# Reading a Modelled Minibinder Interface on a Cyanobacterial Acetyltransferase

## The starting design and how it sits

The target is an acetyltransferase from Cyanophyceae, and the sequence used may be only one domain of it. Enzymes of this kind move an acetyl group from a donor molecule onto a substrate. Everything said here about binding, poses and outcomes alike, comes from computed structure predictions, not from measurements.

Target sequence: MLVLSQATIHQLSTLLEQSECSEIVGFLLPESEAIAPRFLLEFVVNQLSQDPENSFWWSPRLIVVDQLIVGMCGFKSPPDTAGSVEIGYGIVPSQQRRGFATQAVGLLVKEGFSKSEVQTIVAYTTPSNAASWRVLEKNKFVRVRSKIDPDDGEVWSWRKPR

The binder is a 90-residue minibinder, and each round below tested changes on the best design so far.

Starting binder sequence: MRRRRRYRLIMSVESFREAVYNFAKKNGFTLYQALRAVAKVMGLSPDEFEEFKRAFDDDEALYEFLSEYYEEDEDLLQEVMFFFKRRYWR

The predicted pose of the binder on its target:
């Protein structure tokens, strides 16, 4: 059974201190696979410290299958004034191709729409990352337009309205 | 200004370099293309960009470059880190 667990600042700090630890507070970590790069963990710990009232939005979700953390997902920031919120997700390589990202995004979408201010959930993918955009298709996101971002090249934009 | 973000404002060169490499890999960029995108976010002049490129592969030089650039408020570092965060899971 796959669940999302909202990470605490303590769990995130433990991940920063121990890149090869075998567990954090009640969950097992994959052997020799980081669930997130250090820069992401540093950023999130900082955001939680500065803006704890928005922890629902800043805290990543640990993707957990049978006590094993298989990945991480979450909202990239609080919703904007139009009620749009962006999501991201990733599964460690050894646990990919098992439908976990699809299930995790489904749960994350439910969490996002539990907040009345959210009107649309958005995501962005590169065209070459078929694993990522197929997850969005399976969750009934609609690709709306391709935009060439000066800093990213071609990026596909995806929306799921309330 | 408070020092609420002090421990996160002293960004390690290892984390900065990791973020640049991850950004490059995710977008299929050469290192040059990635550094140019980052330099735009940092607001670097052409001369500063050349210095940034020369410094990137040397821990001491990169530390000195980033320290000089981030001598100002932590907001500049936050913008760069947010740029990397938004793009990590694409």
């Amino acid at each position: 059974m796959l669940v999302l667990s909202q990470a605490t600042i303590h769990q995130l700090s433990t991940l920063l201190e121990q890149s090869e630890c075998s567990e954090i507070v009640g969950f097992l970590l994959p052997e020799s696979e980081a669930i997130a790069p250090r820069f992401l963990l540093e950023f999130v710990v900082n955001q939680l410290s500065q803006d704890p009232e928005n922890s629902f939005w800043w805290s990543p979700r640990l993707i957990v299958v049978d006590q094993l953390i298989v990945g991480m997902c979450g909202f990239k920031s609080p919703p904007d004034t139009a009620g749009s919120v962006e999501i991201g997700y990733g599964i460690v390589p050894s646990q990919q191709r098992r439908g976990f990202a699809t299930q995790a995004v489904g749960l994350l979408v439910k969490e996002g729409f539990s907040k009345s201010e959210v009107q649309t959930i958005v995501a962005y993918t590169t065209p070459s990352n078929a694993a990522s955009w197929r997850v969005l298709e399976k969750n009934k996101f609609v690709r709306v337009r391709s935009k060439i971002d000066p800093d990213d090249g071609e990026v596909w934009s995806w929306r799921k309205p309330r | 200004m408070r020092r609420r973000r002090r421990y996160r404002l002293i960004m390690s060169v290892e984390s900065f370099r990791e973020a640049v490499y991850n950004f490059a890999k995710k977008n299929g960029f050469t290192l040059y293309q990635a550094l140019r995108a980052v330099a735009k976010v940092m607001g670097l002049s052409p001369d500063e960009f050349e210095e940034f490129k020369r410094a990137f592969d040397d821990d001491e030089a990169l530390y000195e470059f980033l320290s000089e650039y981030y001598e100002e408020d932590e907001d500049l570092l936050q913008e760069v880190m947010f740029f990397f965060k938004r793009r990590y899971w694409r």

Two binder helices did most of the work in the starting pose. Helix 1 placed S15, E18, A19 and N22 around the target's F39, with S15 also hydrogen-bonding to target E42. Helix 5, near the C-terminus, ran along a greasy patch made by the target's F39, L40 and F43. Its W89 reached target L40, M72 and C73, while its R86 formed a salt bridge with target E86. At the edge, binder N27, F29, R87 and R90 met an acidic target loop and strand containing D151 and D152.

## Helix 1, beside F39 and the acidic loop

The first round made one change, F23L, in helix 1. The variant was expected to be a far weaker binder, so the starting design remained the running best. Binder F23 had only grazed target D151 and D152, and the model could not place the leucine version with confidence. Such light contact doesn't explain so large a drop. Leucine is smaller and not aromatic, so lost packing inside the binder is one possibility.

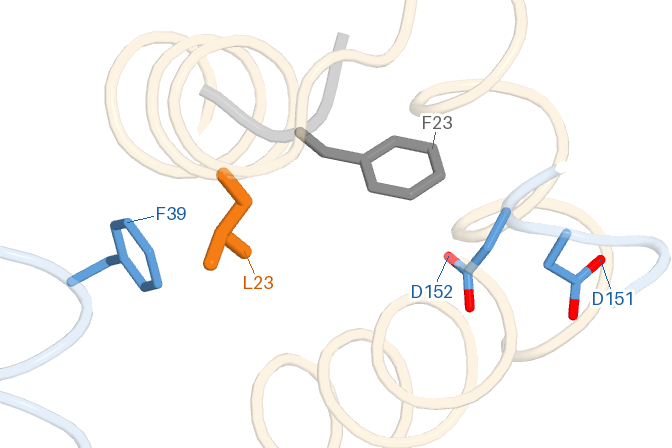
Close-up of F23L laid onto the earlier design's pose, with the old side chain in gray, the new one in orange and target residues F39, D151 and D152 in blue. The close-ups each come from a single predicted structure, whose polar contacts are dashed; the description keeps to bonds found in a majority of the models.

The next round changed A19E, also in helix 1. Predicted binding was reduced, and the change was dropped. A19 had rested its small side chain against target F39; with glutamate there, no reliable pose came back. A likely reason is that glutamate is both bulkier and charged, a poor match for an aromatic ring at close quarters.

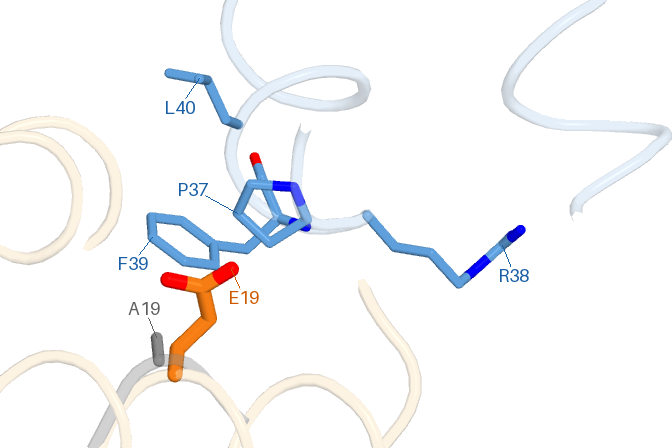
Close-up of A19E laid onto the earlier design's pose, with target residues P37, R38, F39 and L40.

## The charged rim and the C-terminal helix

Three changes came together in the following round: N27R in helix 1, K40R in helix 2 and R90M near the C-terminus. The combination was predicted to be a stronger binder than the starting design and became the running best. N27 had only touched target D152, whereas R27 touched it and added a salt bridge. K40 had skimmed target D151, and R40 formed a salt bridge with it. R90 gave up its salt bridge with D152 and its backbone hydrogen bond to target N129, but M90 still lay against target Y124. Opposite charges at 27 and 40 may have helped, though the three changes were never separated, so none can claim the credit.

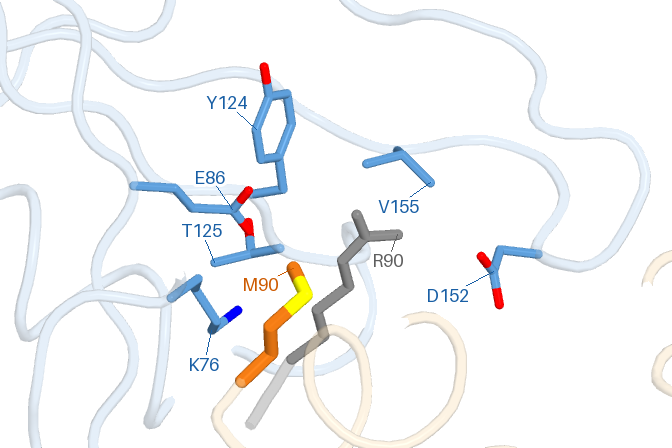
Close-up of R90M, with target residues K76, E86, Y124, T125, D152 and V155.

K85V, in helix 5, was the single change in the round after that. By the model, this variant was more likely to bind, and it was carried forward. K85 had touched target L40, F43 and K76, and its side chain had hydrogen-bonded to the backbone of K76. V85 lost that bond but sat against F39, L40 and F43. The plausible reading is that an uncharged, greasy side chain suits this patch better than a lysine placed close to the target's own lysine.

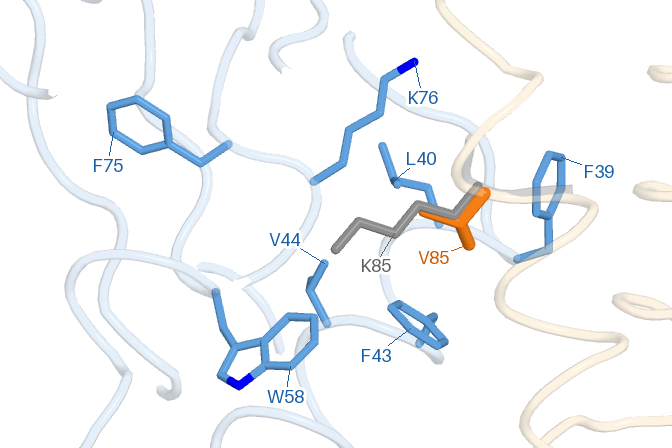
Close-up of K85V, with target residues F39, L40, F43, V44, W58, F75 and K76.

Next came F83N, two positions earlier in the same helix. Predicted binding was reduced by a wide margin, and the running best stayed put. F83 had lain against target D151, and the asparagine version had no trustworthy pose. Asparagine is smaller and polar, so the loss of a large aromatic surface probably mattered, but one contact with D151 seems too little to account for the whole fall.

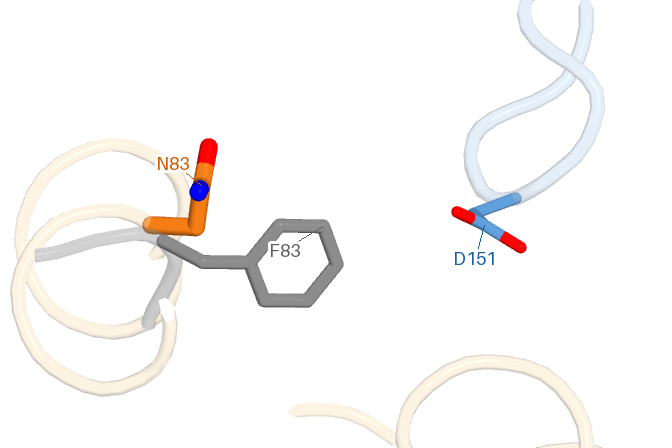
Close-up of F83N, with target residue D151.

## Helix 2 over the P150–D151 loop

A37Q changed a helix 2 residue facing the target's acidic loop. The new version was expected to be a stronger binder and became the running best. A37 had made simple contact with target D151. Q37 hydrogen-bonded through its side chain to D151 and to the backbone of P150, while binder R27 lost its salt bridge with D152. Glutamine's extra length and polarity probably let it reach a part of the loop that alanine could not.

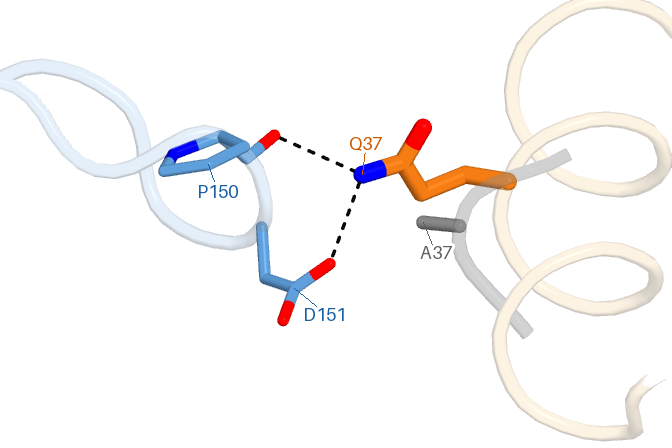
Close-up of A37Q, with target residues P150 and D151.

## Helix 5 from K76 to F39, with changes on helices 1 and 2

One round combined E14R in helix 1 with R86F and Y88L in helix 5. The triple variant was far less likely to bind, by the model, and was discarded. E14 had no steady contact with the target. R86 had held a salt bridge with target E86, packed against it and K76, and made a backbone hydrogen bond to K76; Y88 had covered target P37, F39 and L40. No confident placement emerged for the variant. Losing the positive charge opposite E86 is a reasonable suspect, but the round cannot say which change did the damage.

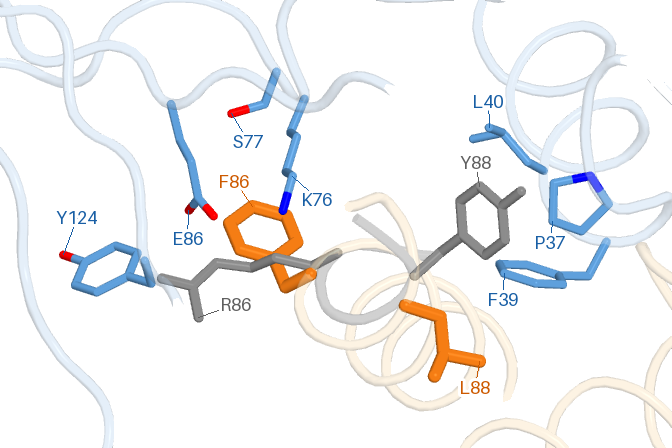
Close-up of R86F and Y88L, with target residues P37, F39, L40, K76, S77, E86 and Y124.

Another triple followed: E14H, R40Q and F83K. It was expected to be a much weaker binder, so the running best was kept. E14 still had no settled partner on the target, R40 was only brushing target P150 at this stage, and F83 lay against target D151. The model again gave no pose worth interpreting. Replacing a large aromatic side chain with a lysine may have hurt at position 83, but the three effects can't be told apart.

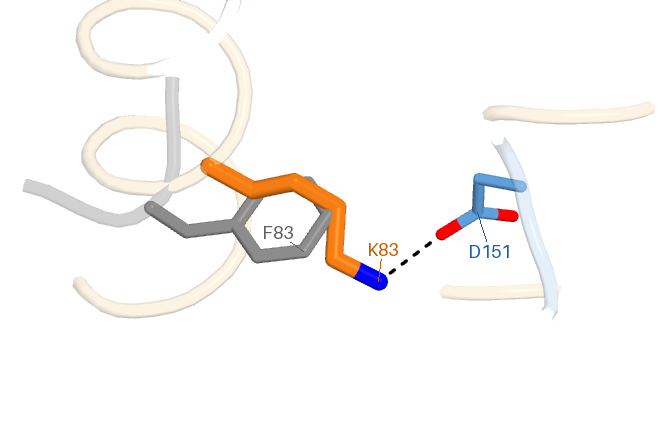
Close-up of F83K, with target residue D151.

## The acidic pocket and the tryptophan

R87K swapped one positively charged side chain for another in helix 5. Predicted binding was improved, and K87 joined the running best. R87 had packed against target D152 and formed a salt bridge with it. K87 formed salt bridges with D149, D151 and D152. Binder R27 regained its salt bridge with D152, while Q37 lost both of its side-chain hydrogen bonds to the loop. The gain may come from one positive charge being shared among three negative ones.

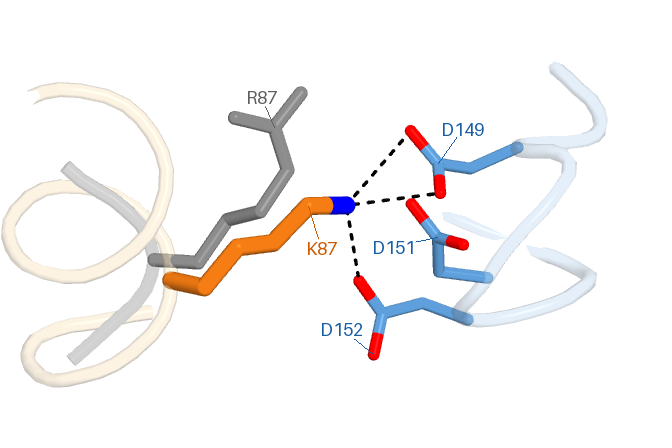
Close-up of R87K, with target residues D149, D151 and D152.

W89Y then exchanged one aromatic side chain for another near the end of helix 5. Predicted binding was essentially unchanged, so the running best kept its tryptophan. W89 had touched target L40, M72, C73, G74, K76 and G88. The tyrosine kept L40, K76 and G88, gave up the other three and gained the target's Y89. Both side chains are large and aromatic, which may be why the swap was tolerated.

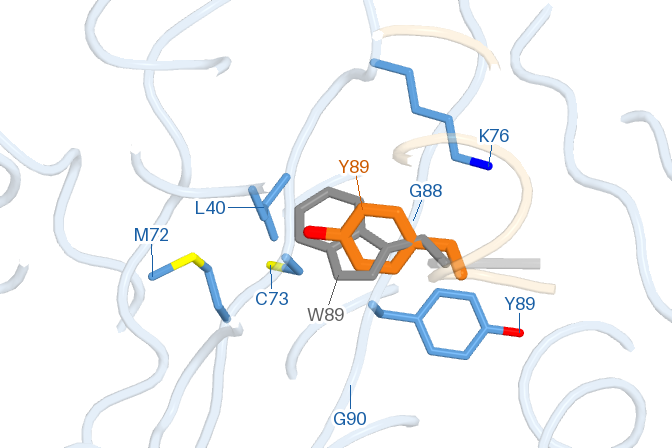
Close-up of W89Y, with target residues L40, M72, C73, K76, G88, Y89 and G90.

The next change, V80G, fell in helix 5 at a residue with no steady target contact. Even so, the variant was predicted to be a far weaker binder and was rejected. Nearby, Q78 lost its hydrogen bond to target Q47, F82 lost contact with target S77, and V85 lost contact with target F39. These modest shifts don't fully explain the result. Glycine makes helices more flexible, so a less stable helix 5 is a sensible guess.

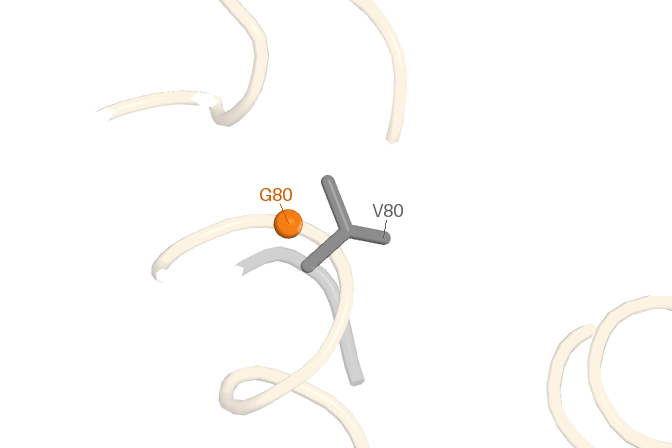
Close-up of V80G, where no target residue is close enough to be drawn.

## Back to A19, Q37 and K87

A19N returned to the helix 1 position beside target F39. By the model, it was far less likely to bind than the running best, which stayed as it was. Alanine had packed against F39; the asparagine version could not be placed confidently. Asparagine is larger and more polar than alanine, and either property could disturb a close contact with an aromatic ring.

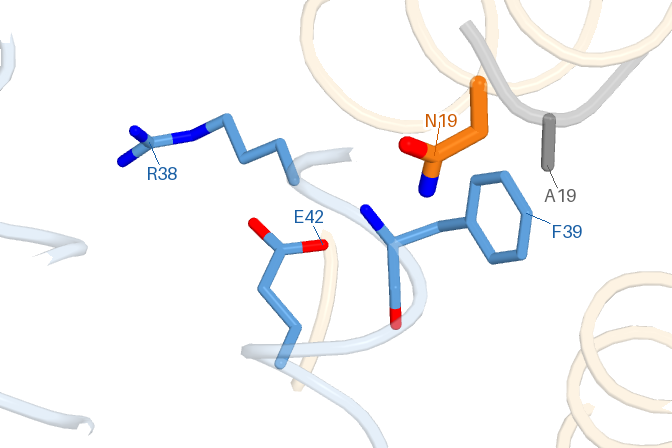
Close-up of A19N, with target residues R38, F39 and E42.

Q37V put a greasy side chain at the helix 2 position. Predicted binding came out level, and Q37 was retained. By this stage Q37 was only skimming target P150 and D151. V37 packed against D151, while K87 lost its packing and salt bridge with that same residue. The gain and the loss may have roughly cancelled.

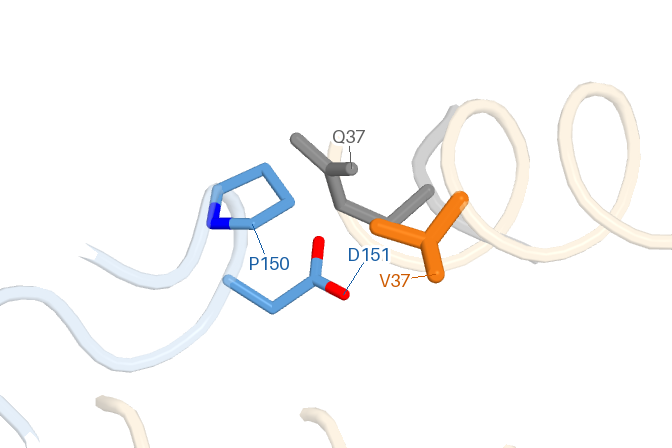
Close-up of Q37V, with target residues P150 and D151.

K87N removed the positive charge from the acidic pocket. The variant was expected to be a weaker binder, and K87 stayed. The lysine had formed salt bridges with target D149, D151 and D152; the asparagine made no steady contact with the target. Binder R27, Q37 and R40 picked up new polar contacts with the loop, but S12 lost its hydrogen bonds to target E42. The simplest explanation is that a short, neutral side chain cannot replace a charged one beside three acids.

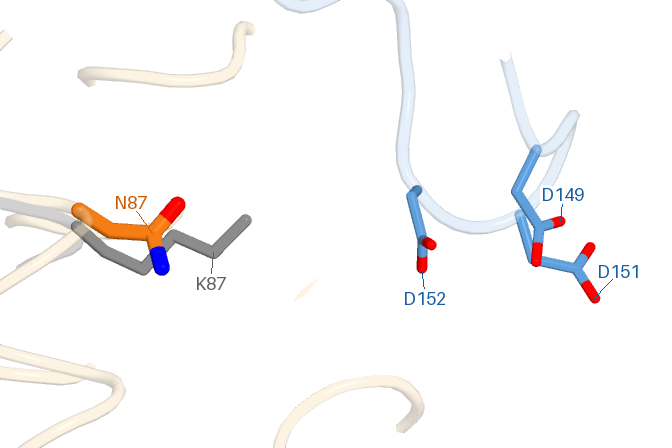
Close-up of K87N, with target residues D149, D151 and D152.

R40V, M81W and F83N were then tested together, one in helix 2 and two in helix 5. Predicted binding was sharply reduced, and the running best was unaltered. R40 had packed against target P150 and paired with D151, M81 had grazed target F39 and F43, and F83 had rested against D151. The variant had no dependable pose. F83N had already done badly alone, so it is a strong suspect; the parts played by R40V and M81W remain unknown.

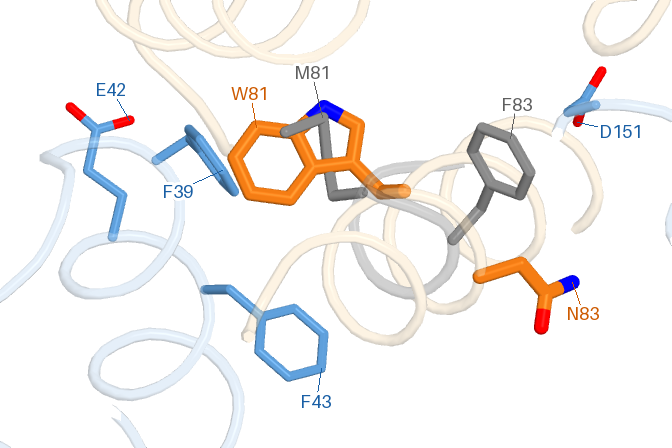
Close-up of M81W and F83N, with target residues F39, E42, F43 and D151.

## The design that came out ahead

The best design overall was the one that took in R87K, carrying N27R, K40R, R90M, K85V, A37Q and R87K together. It was predicted to be a far stronger binder than the starting design, with a confidently modelled interface.

Final binder sequence: MRRRRRYRLIMSVESFREAVYNFAKKRGFTLYQALRQVARVMGLSPDEFEEFKRAFDDDEALYEFLSEYYEEDEDLLQEVMFFFVRKYWM

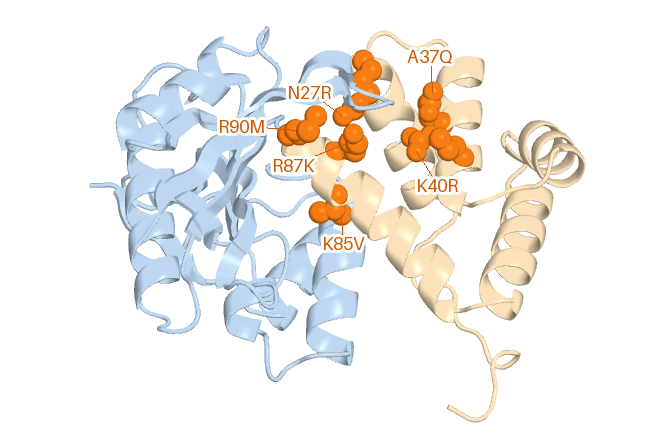
The whole final complex, with the target in pale blue, the binder in pale orange and the side chains that differ from the start as orange spheres.

## What this target wants from a binder

The predictions favor a greasy surface against the target's F39, L40 and F43. Position 85 did better with valine than with lysine, and position 19 favored a small alanine over glutamate or asparagine. Position 89 accepted either tryptophan or tyrosine, so a large aromatic side chain looks suitable there.

Around target D149, D151 and D152, the predictions favor positive charge. Lysine at 87 outdid arginine, and neutral asparagine was worse. Arginines at 27 and 40 fit the same pattern, but they arrived together with M90, so their separate value is unproven. At position 37, glutamine improved on alanine and valine matched it, which points to a side chain larger than alanine rather than to any particular hydrogen bond.

Phenylalanine is the safer choice at 23 and 83, even though their target contacts are slight. Glycine at 80 is best avoided, probably for the helix's sake. R86 and Y88 make broad contacts and are worth keeping, though they were changed only together, alongside E14. S12, S15, E18 and Q78 also hold polar contacts with the target, but they were never varied, so their importance remains an inference from the modelled pose.